User: The target is a bacterial SCP2 domain-containing protein, possibly just one domain of it, and the binder is a nanobody.

Target sequence: MSDFLSDQWFEAMHTKRRAFSPAPLPQGARPCRVVIDVPDAPGELPHALTLSISDEGLIVTSGDTLGADTTLRLSYIDAAALASGELDSASALREGRIKVRGDVNILVPLATWLLAALADESTASD

Starting nanobody: QVQLVESGGGLVQAGGSLRLSCAASERNANFKVMGWFRQAPGKEREFVAAINPSSGNADYADSVKGRFTISRDNNKNTISLQMNSLKPEDTAVYYCAATRTLPFYLVEEEFSHWGQGTQVTVSS

Modelled complex:
């Protein structure tokens, strides 16, 4: 398994996007950019991740916190659990695990789409 | 000590345009975010716009979205604020600001370096 935000994790996301046609955006969704700020990411891992969401799929990049429609701040453990599907996003919001800047409502129609886009990173070879 | 130097303020009629510039005194200042705040008489200093000089990504206050554009030059030590469709409520002292962190909130307290300010006055 690749660790969330590791080089291997980014490579797996790139490989998935190149290998599979993206699912269409769900009804009610529009292309957008979301920044995930993870201030406690361990070691040399990046502390910011940008999700670029469009009909071309999910593109992930690191190292910037500007230019987002919505910015979220959460711990590394919680962010990894959300990306893997182990933590439900509605539960995380209700429990105050996610700080939000901007319009979080743009993410509501995207929750399942994002989880599917992220899920195959767990298939990295061991 | 890196200094921020503003230019381009002035008097303009409502509906007009003005372009502010801010230069860092050293080319290699390593700022992660540069931007603009403004303060009208009797009010608190408020965020206007910010840019990451390395990426070119930018954020704006809701009150200026669609009217103001922040940009960087090729050497990344200078930023500009193009202000279009100016309104009397845009009248303020505009301050260039910079920080070497990537702040989550774009608020005054997160910025470590400040210019002296330039007056912008929009007449009706």
């Amino acid at each position: 398994m690749s660790d969330f935000l590791s080089d291997q994790w980014f490579e797996a996301m790139h490989t998935k996007r190149r290998a599979f046609s993206p699912a269409p955006l769900p009804q009610g969704a529009r292309p957008c950019r979301v920044v995930i700020d993870v201030p406690d990411a361990p070691g040399e891992l990046p502390h910011a991740l940008t999700l670029s969401i469009s009909d071309e799929g999910l593109i992930v990049t690191s190292g910037d916190t500007l230019g987002a429609d919505t910015t979220l701040r959460l711990s590394y453990i919680d962010a990894a659990a959300l990306a893997s599907g182990e933590l439900d996003s509605a539960s995380a919001l209700r429990e105050g695990r996610i700080k939000v800047r901007g319009d979080v409502n743009i993410l509501v129609p995207l929750a399942t789409w994002l989880l599917a886009a992220l899920a195959d990173e767990s298939t990295a070879s061991d | 000590q890196v200094q921020l130097v503003e230019s381009g303020g002035g008097l303009v009629q409502a509906g007009g345009s003005l372009r502010l510039s801010c230069a860092a005194s050293e080319r290699n200042a390593n700022f992660k975010v540069m931007g603009w705040f403004r303060q009208a008489p009797g009010k608190e200093r408020e965020f206007v716009a910010a840019i990451n000089p390395s990426s070119g990504n930018a954020d704006y206050a809701d009150s200026v979205k669609g009217r103001f554009t922040i940009s960087r030059d090729n050497n990344k030590n200078t930023i500009s604020l193009q202000m279009n469709s100016l309104k009397p409520e845009d009248t303020a002292v505009y301050y260039c600001a910079a920080t070497r962190t990537l702040p989550f909130y774009l608020v005054e307290e997160e910025f470590s370096h400040w210019g002296q300010g330039t007056q912008v006055t929009v007449s009706s």

Numbering runs sequentially along each chain, without an antibody scheme. What is the site like?

Reply: It combines the target's strand residues R33, V35, D37, A48, T71, R73 and R101 with a loop, G63 to G67. All structures and outcomes here are computed, and none is measured.

In the nanobody's CDR2, N52, S55 and N57 hydrogen-bond to target D64, A58 and D59 bind the backbone of target G67, and D59 forms a salt bridge with target R101. Binder V33, N57, D59 and L106 surround target L66. In CDR3, L102 touches target G63 and F104 lies across the strands. This design is our initial reference, and substitutions always refer to the binder.

User: Is it true that A58S+F104V would leave binding unaffected?

Reply: No, predicted binding rises, and this mutant becomes the reference. F104 spans target D37, T71, R73 and R101, among others, whereas valine packs only against D37. Its neighbors gain hydrogen bonds: binder P103 to target T65 through the backbone, and binder Y105 to target D37. Position 58 loses its bond to target G67, and binder D59 its salt bridge. The smaller valine may let CDR3 settle better, though both substitutions arrive together.

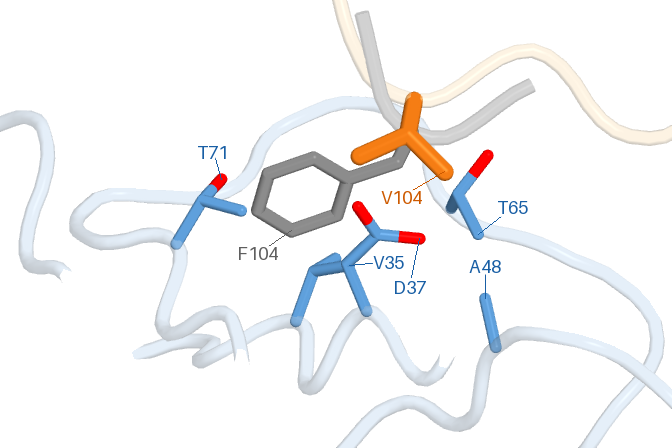
F104V near target V35, D37 and T65, with the old binder laid onto the new pose (old side chain gray, new orange, target residues blue). Here and below, any dashes link polar atoms that lie close in one sampled model; the text counts only contacts that most of the models share.

User: What happens to binding if we go with Y105D?

Reply: It is predicted to weaken. The tyrosine hydrogen-bonds to target D37 and R73 and packs against those residues, T71 and R101. Aspartate forms salt bridges with both arginines, but gives up the ring's packing and puts a negative charge near D37. Those costs apparently outweigh the bridges here.

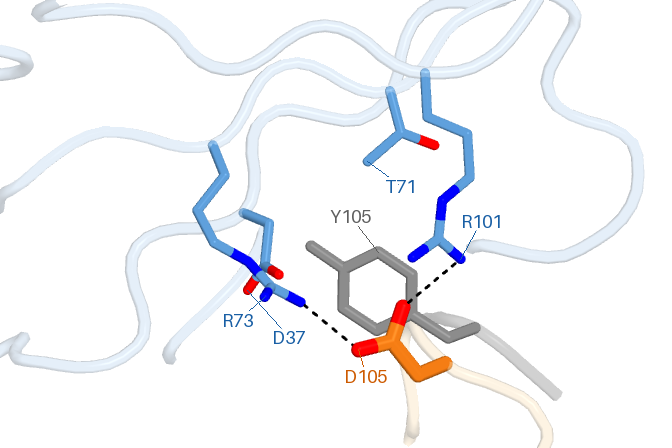
Y105D with target D37, T71, R73 and R101.

User: Should S55N be considered a downgrade from the reference?

Reply: No, it is predicted to be a lateral move, so the reference stays. Asparagine donates a hydrogen bond to target D64 just as serine does. Binder N52 loses contact with D64, while binder D59 gains packing against target L66 and G67.

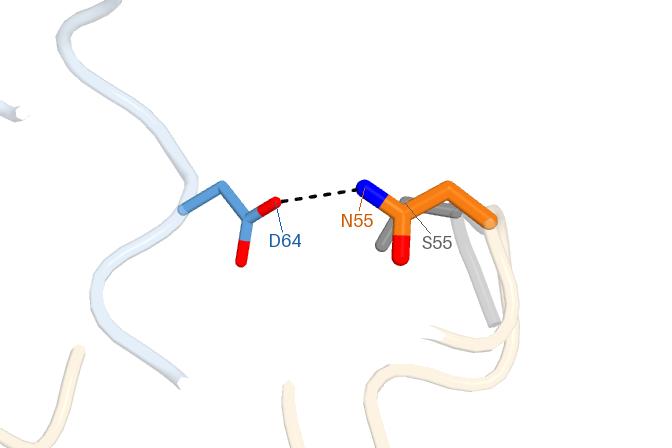
S55N beside target D64.

User: Verdict on V104Y?

Reply: Strongly detrimental, by prediction. Valine rests against target D37, but the tyrosine mutant has no reliable docking position, so its contacts are unknown. A large ring may disturb the CDR3 arrangement seen with valine. It need not be physically excluded, since the starting design accommodates phenylalanine.

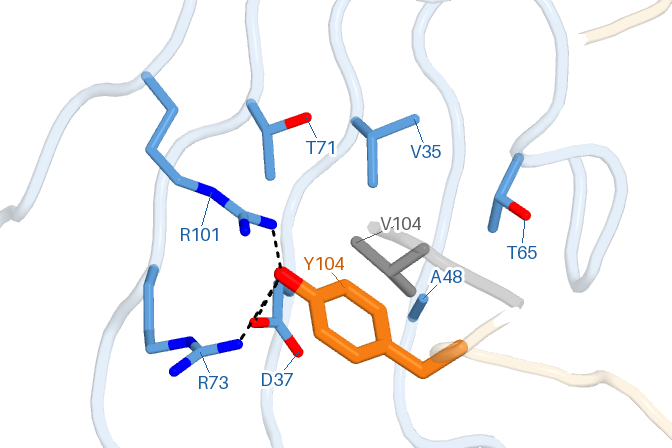
V104Y with target V35, D37, T71, R73 and R101.

User: Would you keep P103S+Y105N or drop it?

Reply: Drop it, as predicted binding suffers. Serine preserves the backbone hydrogen bond from position 103 to target T65. Asparagine reduces the tyrosine's broad strand contact to a hydrogen bond with target R101, and binder V33 leaves target L66. Lost packing is a plausible cause, though losing proline's rigidity could also matter.

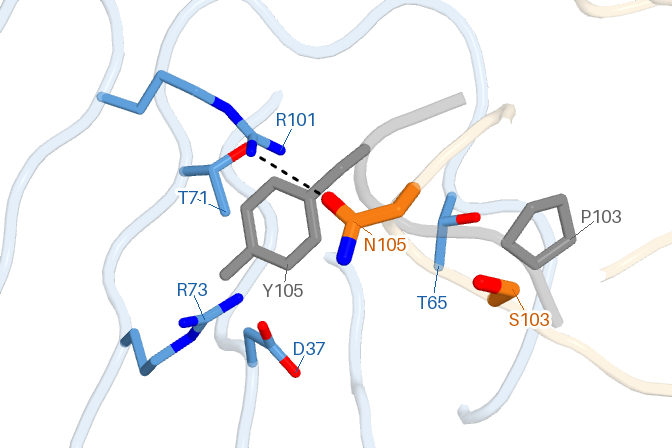
P103S+Y105N with target D37, T65, R73 and R101.

User: Is it true that Y105E would make no difference?

Reply: No, predicted binding drops. Like aspartate, glutamate pairs with target R73 and R101 while giving up the tyrosine's packing and its hydrogen bond to target D37. In this reference, the ring seems to be worth more than the salt bridges.

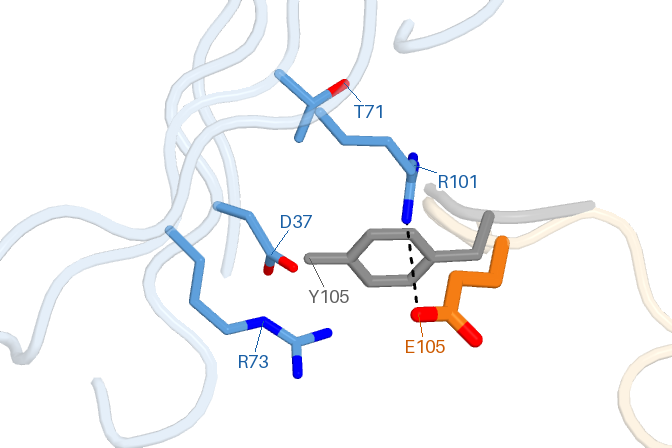
Y105E with target D37, T71, R73 and R101.

User: What happens if we go with L102F?

Reply: Predicted binding improves, making this the reference. Leucine touches target G63 and T65, while phenylalanine lies against G63 and D64. Glycine leaves the backbone exposed, which may suit a flat ring. Elsewhere, binder D59 regains target L66, binder N52 and N57 stop packing against target D64, and binder Y105 slips off target D37, keeping mainly R101.

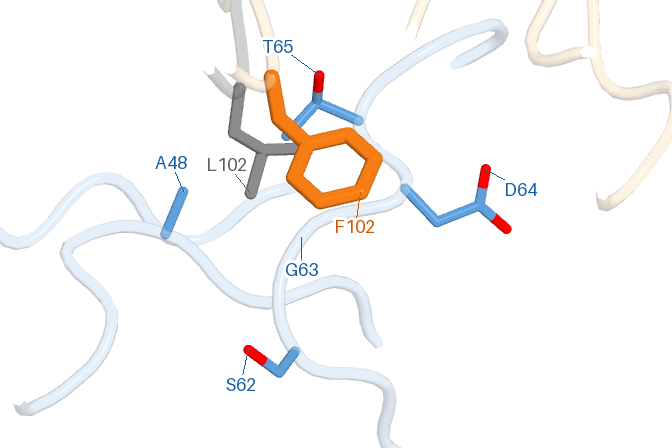
L102F against target S62, G63, D64 and T65.

User: Would S58A count as a downgrade?

Reply: No, predicted binding is about level, and the reference keeps serine. In this reference, S58 has a backbone hydrogen bond to target G67, while alanine only grazes L66 and G67. Since the reversal matters so little, F104V probably drives the earlier gain, although the background now differs.

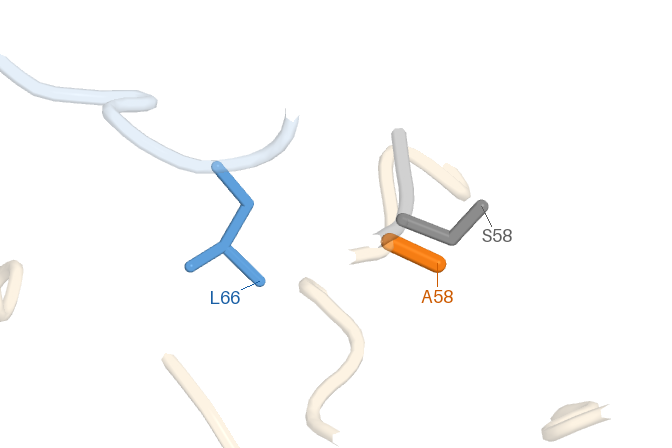
S58A near target L66.

User: Verdict on N57T?

Reply: Detrimental in the predictions. Asparagine both hydrogen-bonds to target D64 and packs against target L66, and threonine keeps only the packing. Its shorter, branched side chain probably cannot bring a donor to the carboxylate.

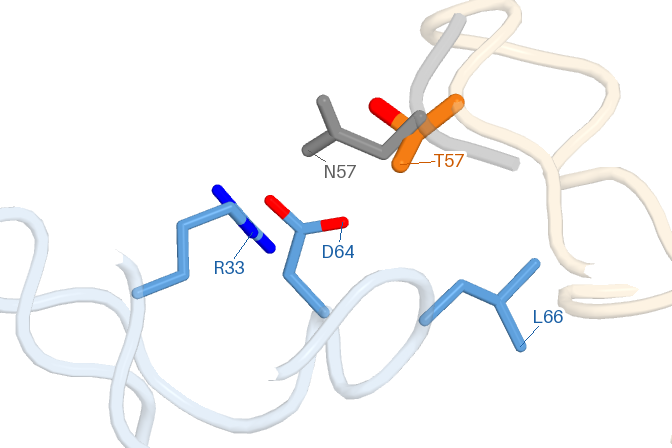
N57T with target R33, D64 and L66.

User: Would you keep N28S+F102Y+V104F+Y105D?

Reply: Drop it, because predicted binding falls sharply. Position 28 has no steady target contact either way, and tyrosine at 102 retains target G63 and D64. Phenylalanine at 104 trades valine's seat on target V35 and D37 for a spread over D37, T71, R73 and R101. D105 forms a salt bridge with R101 in place of the tyrosine's packing. The contacts alone do not explain so large a loss, but V104Y makes the ring at 104 a suspect.

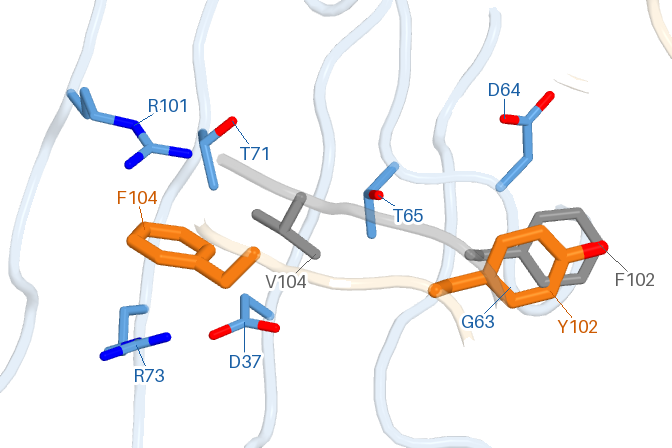
V104F and F102Y with target D37, G63, D64, T71, R73 and R101.

User: Is it true that N52L+N57T+Y105L+L106F would leave binding unchanged?

Reply: No, predicted binding drops steeply, and the mutant finds no convincing pose. It replaces both binder asparagines that bond to target D64, removes the ring against target R101 and enlarges a residue touching target L66. N57T is unfavorable alone, but the blame cannot be apportioned.

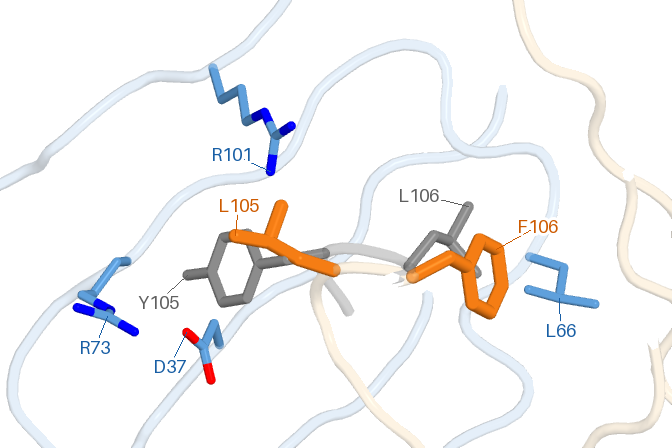
Y105L and L106F near target D37, L66, R73 and R101, with the mutant laid onto the reference pose.

User: What happens with A50Q+S55K+S58W+F102L?

Reply: Predicted binding gets much weaker, with no trustworthy placement on the target. Three small CDR2 residues become large: A50 beside target L66, S55 at target D64 and S58 at target G67. Crowding is plausible, and the favorable phenylalanine at 102 is also lost, but no single cause is isolated.

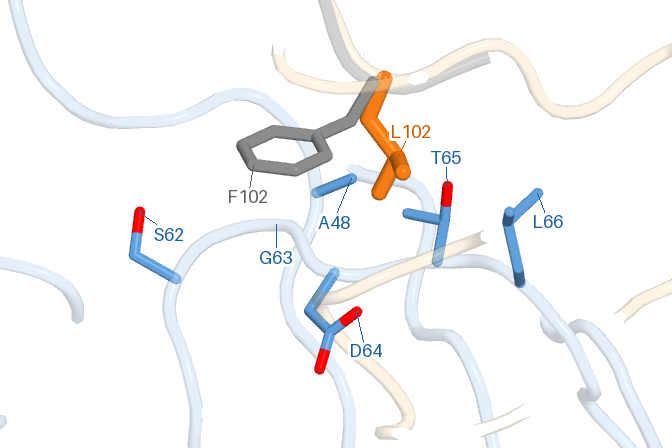
F102L near target G63, D64 and T65, with the mutant laid onto the reference pose.

User: Should we regard N52V+S58T as a downgrade?

Reply: No, it is computed to be essentially a lateral move, leaving the reference in place. Valine gives up the asparagine's hydrogen bond to target D64 and packs against target L66 instead, which may compensate. Threonine preserves the backbone bond to target G67.

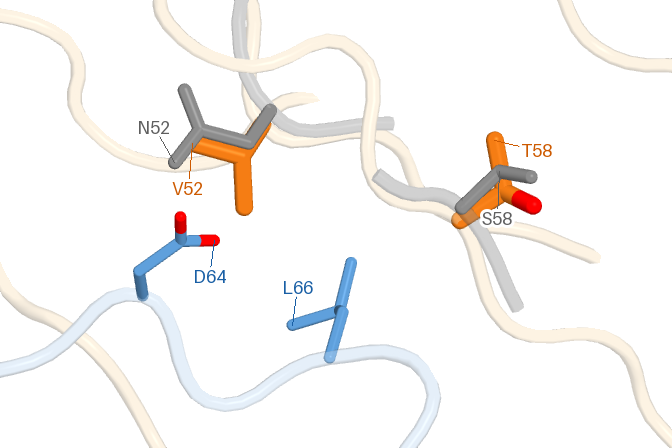
N52V+S58T with target D64 and L66.

User: Verdict on N52Y+S55P+D59A+V104A?

Reply: Predicted to be very detrimental, and no dependable complex emerges. The mutant replaces two donors to target D64, removes the side chain at 59 that meets target L66 and G67, and trims the valine on target V35 and D37. Proline may also distort CDR2. Any of these could contribute.

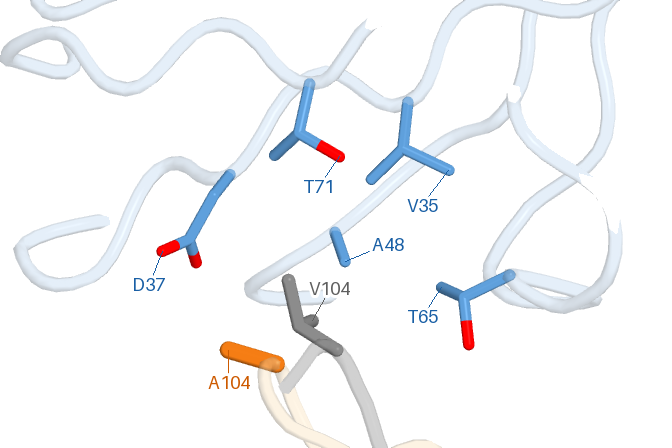
V104A near target V35, D37 and T65, with the mutant laid onto the reference pose.

User: Keep N57E or drop it?

Reply: Drop it, since binding is expected to suffer. Glutamate still touches target L66 and gains a salt bridge with target R33, but it cannot donate the asparagine's hydrogen bond to target D64. Binder S55 loses its bond to D64 too. As with threonine, letting go of D64 seems costly.

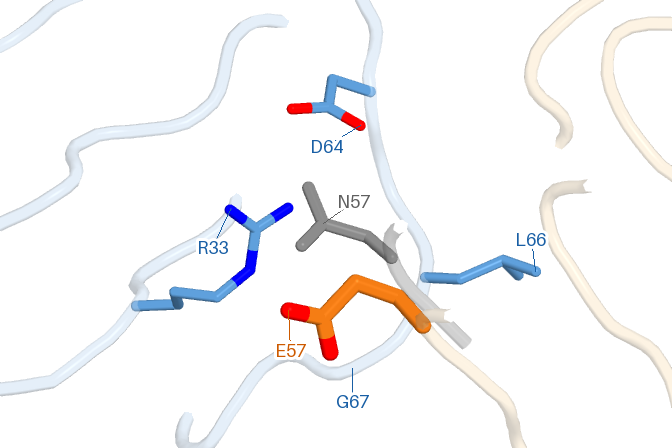
N57E with target R33, D64, L66 and G67.

User: Is it true that V104P would leave binding unaffected?

Reply: No, predicted binding falls a long way. Valine packs against target V35 and D37, whereas proline hardly reaches D37. Following binder P103, a second proline probably forces CDR3 into a less suitable shape, so modest size alone is not enough.

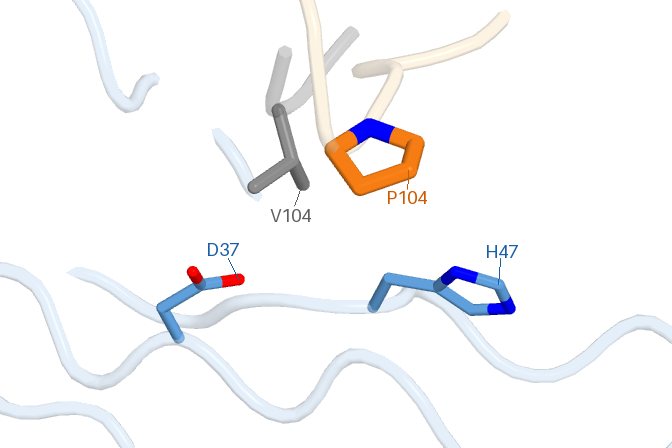
V104P near target D37 and H47, with the old binder laid onto the new pose.

User: What happens if we go with N57L+S58V+F102H+Y105F?

Reply: Predicted binding gets weaker. Leucine at 57 packs against target R33 and L66, but positions 57 and 55 both lose their bonds to target D64, and V58 loses the backbone bond to target G67. Histidine keeps the packing at 102 and adds a hydrogen bond to the D64 backbone, while F105 lies against target R73 and R101. The result fits the other replacements of N57, without isolating that substitution.

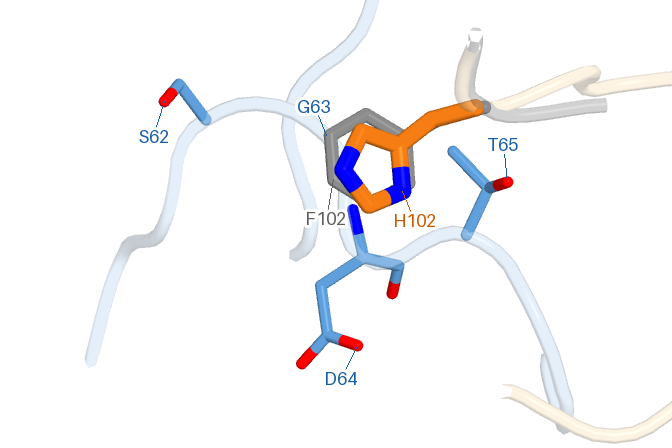
F102H with target S62, G63, D64 and T65.

User: Should S58A+D59S+F102D+Y105D be considered a downgrade?

Reply: No, it is a predicted upgrade and becomes the reference. A58 retains the backbone bond to target G67, and S59 reproduces the aspartate's contacts with target L66 and G67. D102 still touches target G63, and replaces ring packing on D64 with a hydrogen bond to its backbone. D105 forms salt bridges with target R73 and R101, and binder V104 adds contact with target T65.

Y105D is unfavorable alone in an earlier reference, so context seems to matter. Here the outgoing tyrosine has fewer contacts to lose, and the aspartate shows no close approach to target D37. Still, no one substitution can take the credit.

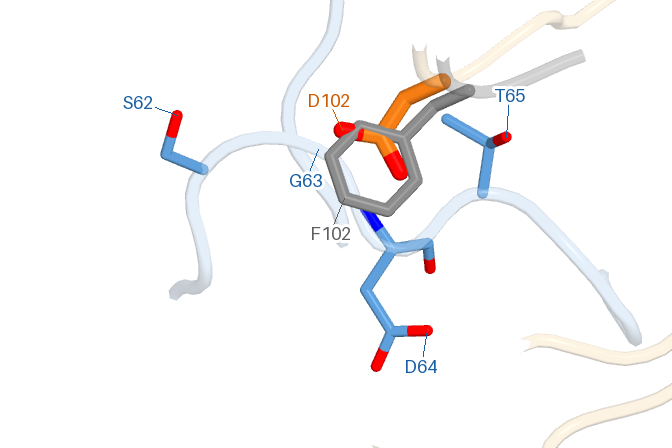
F102D with target S62, G63, D64 and T65.

User: Which design is best overall?

Reply: That last mutant, which carries D59S+L102D+F104V+Y105D relative to the start. It has a confidently modeled interface and is predicted to bind far better than the starting nanobody.

Final sequence: QVQLVESGGGLVQAGGSLRLSCAASERNANFKVMGWFRQAPGKEREFVAAINPSSGNASYADSVKGRFTISRDNNKNTISLQMNSLKPEDTAVYYCAATRTDPVDLVEEEFSHWGQGTQVTVSS

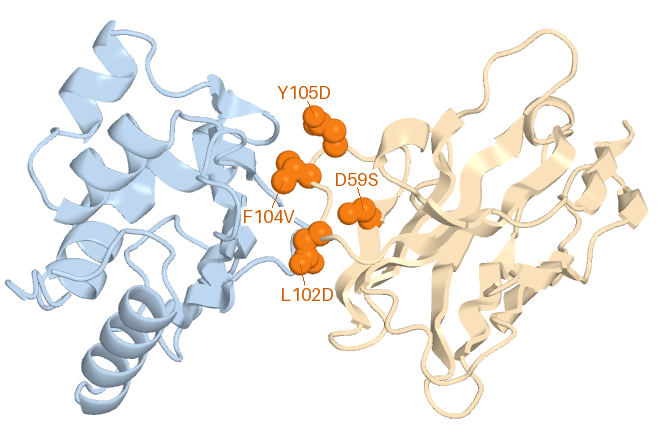
The whole final complex, with the target pale blue, the binder pale orange and side chains that differ from the start as orange spheres.

User: What does this target want from a binder?

Reply: The predictions favor hydrogen-bond donors facing target D64, especially asparagine at binder 57, supported by serine or asparagine at 55. Position 52 looks more flexible. Target L66 is enclosed by binder V33, N57, S59 and L106, while small residues at 58 and 59 meet the backbone of target G67.

In CDR3, they favor valine at 104 against target V35, D37 and T65, with P103 bonded to T65 through the backbone. Position 102 suits phenylalanine or, in the final combination, aspartate along target G63 and D64. Position 105 faces target R73 and R101, where tyrosine beats the acidic residues as single substitutions but aspartate serves in the final combination.

They argue against aromatic rings or proline at 104, against giving up N57's bond to target D64, and against assuming that a new salt bridge repays the contacts it displaces.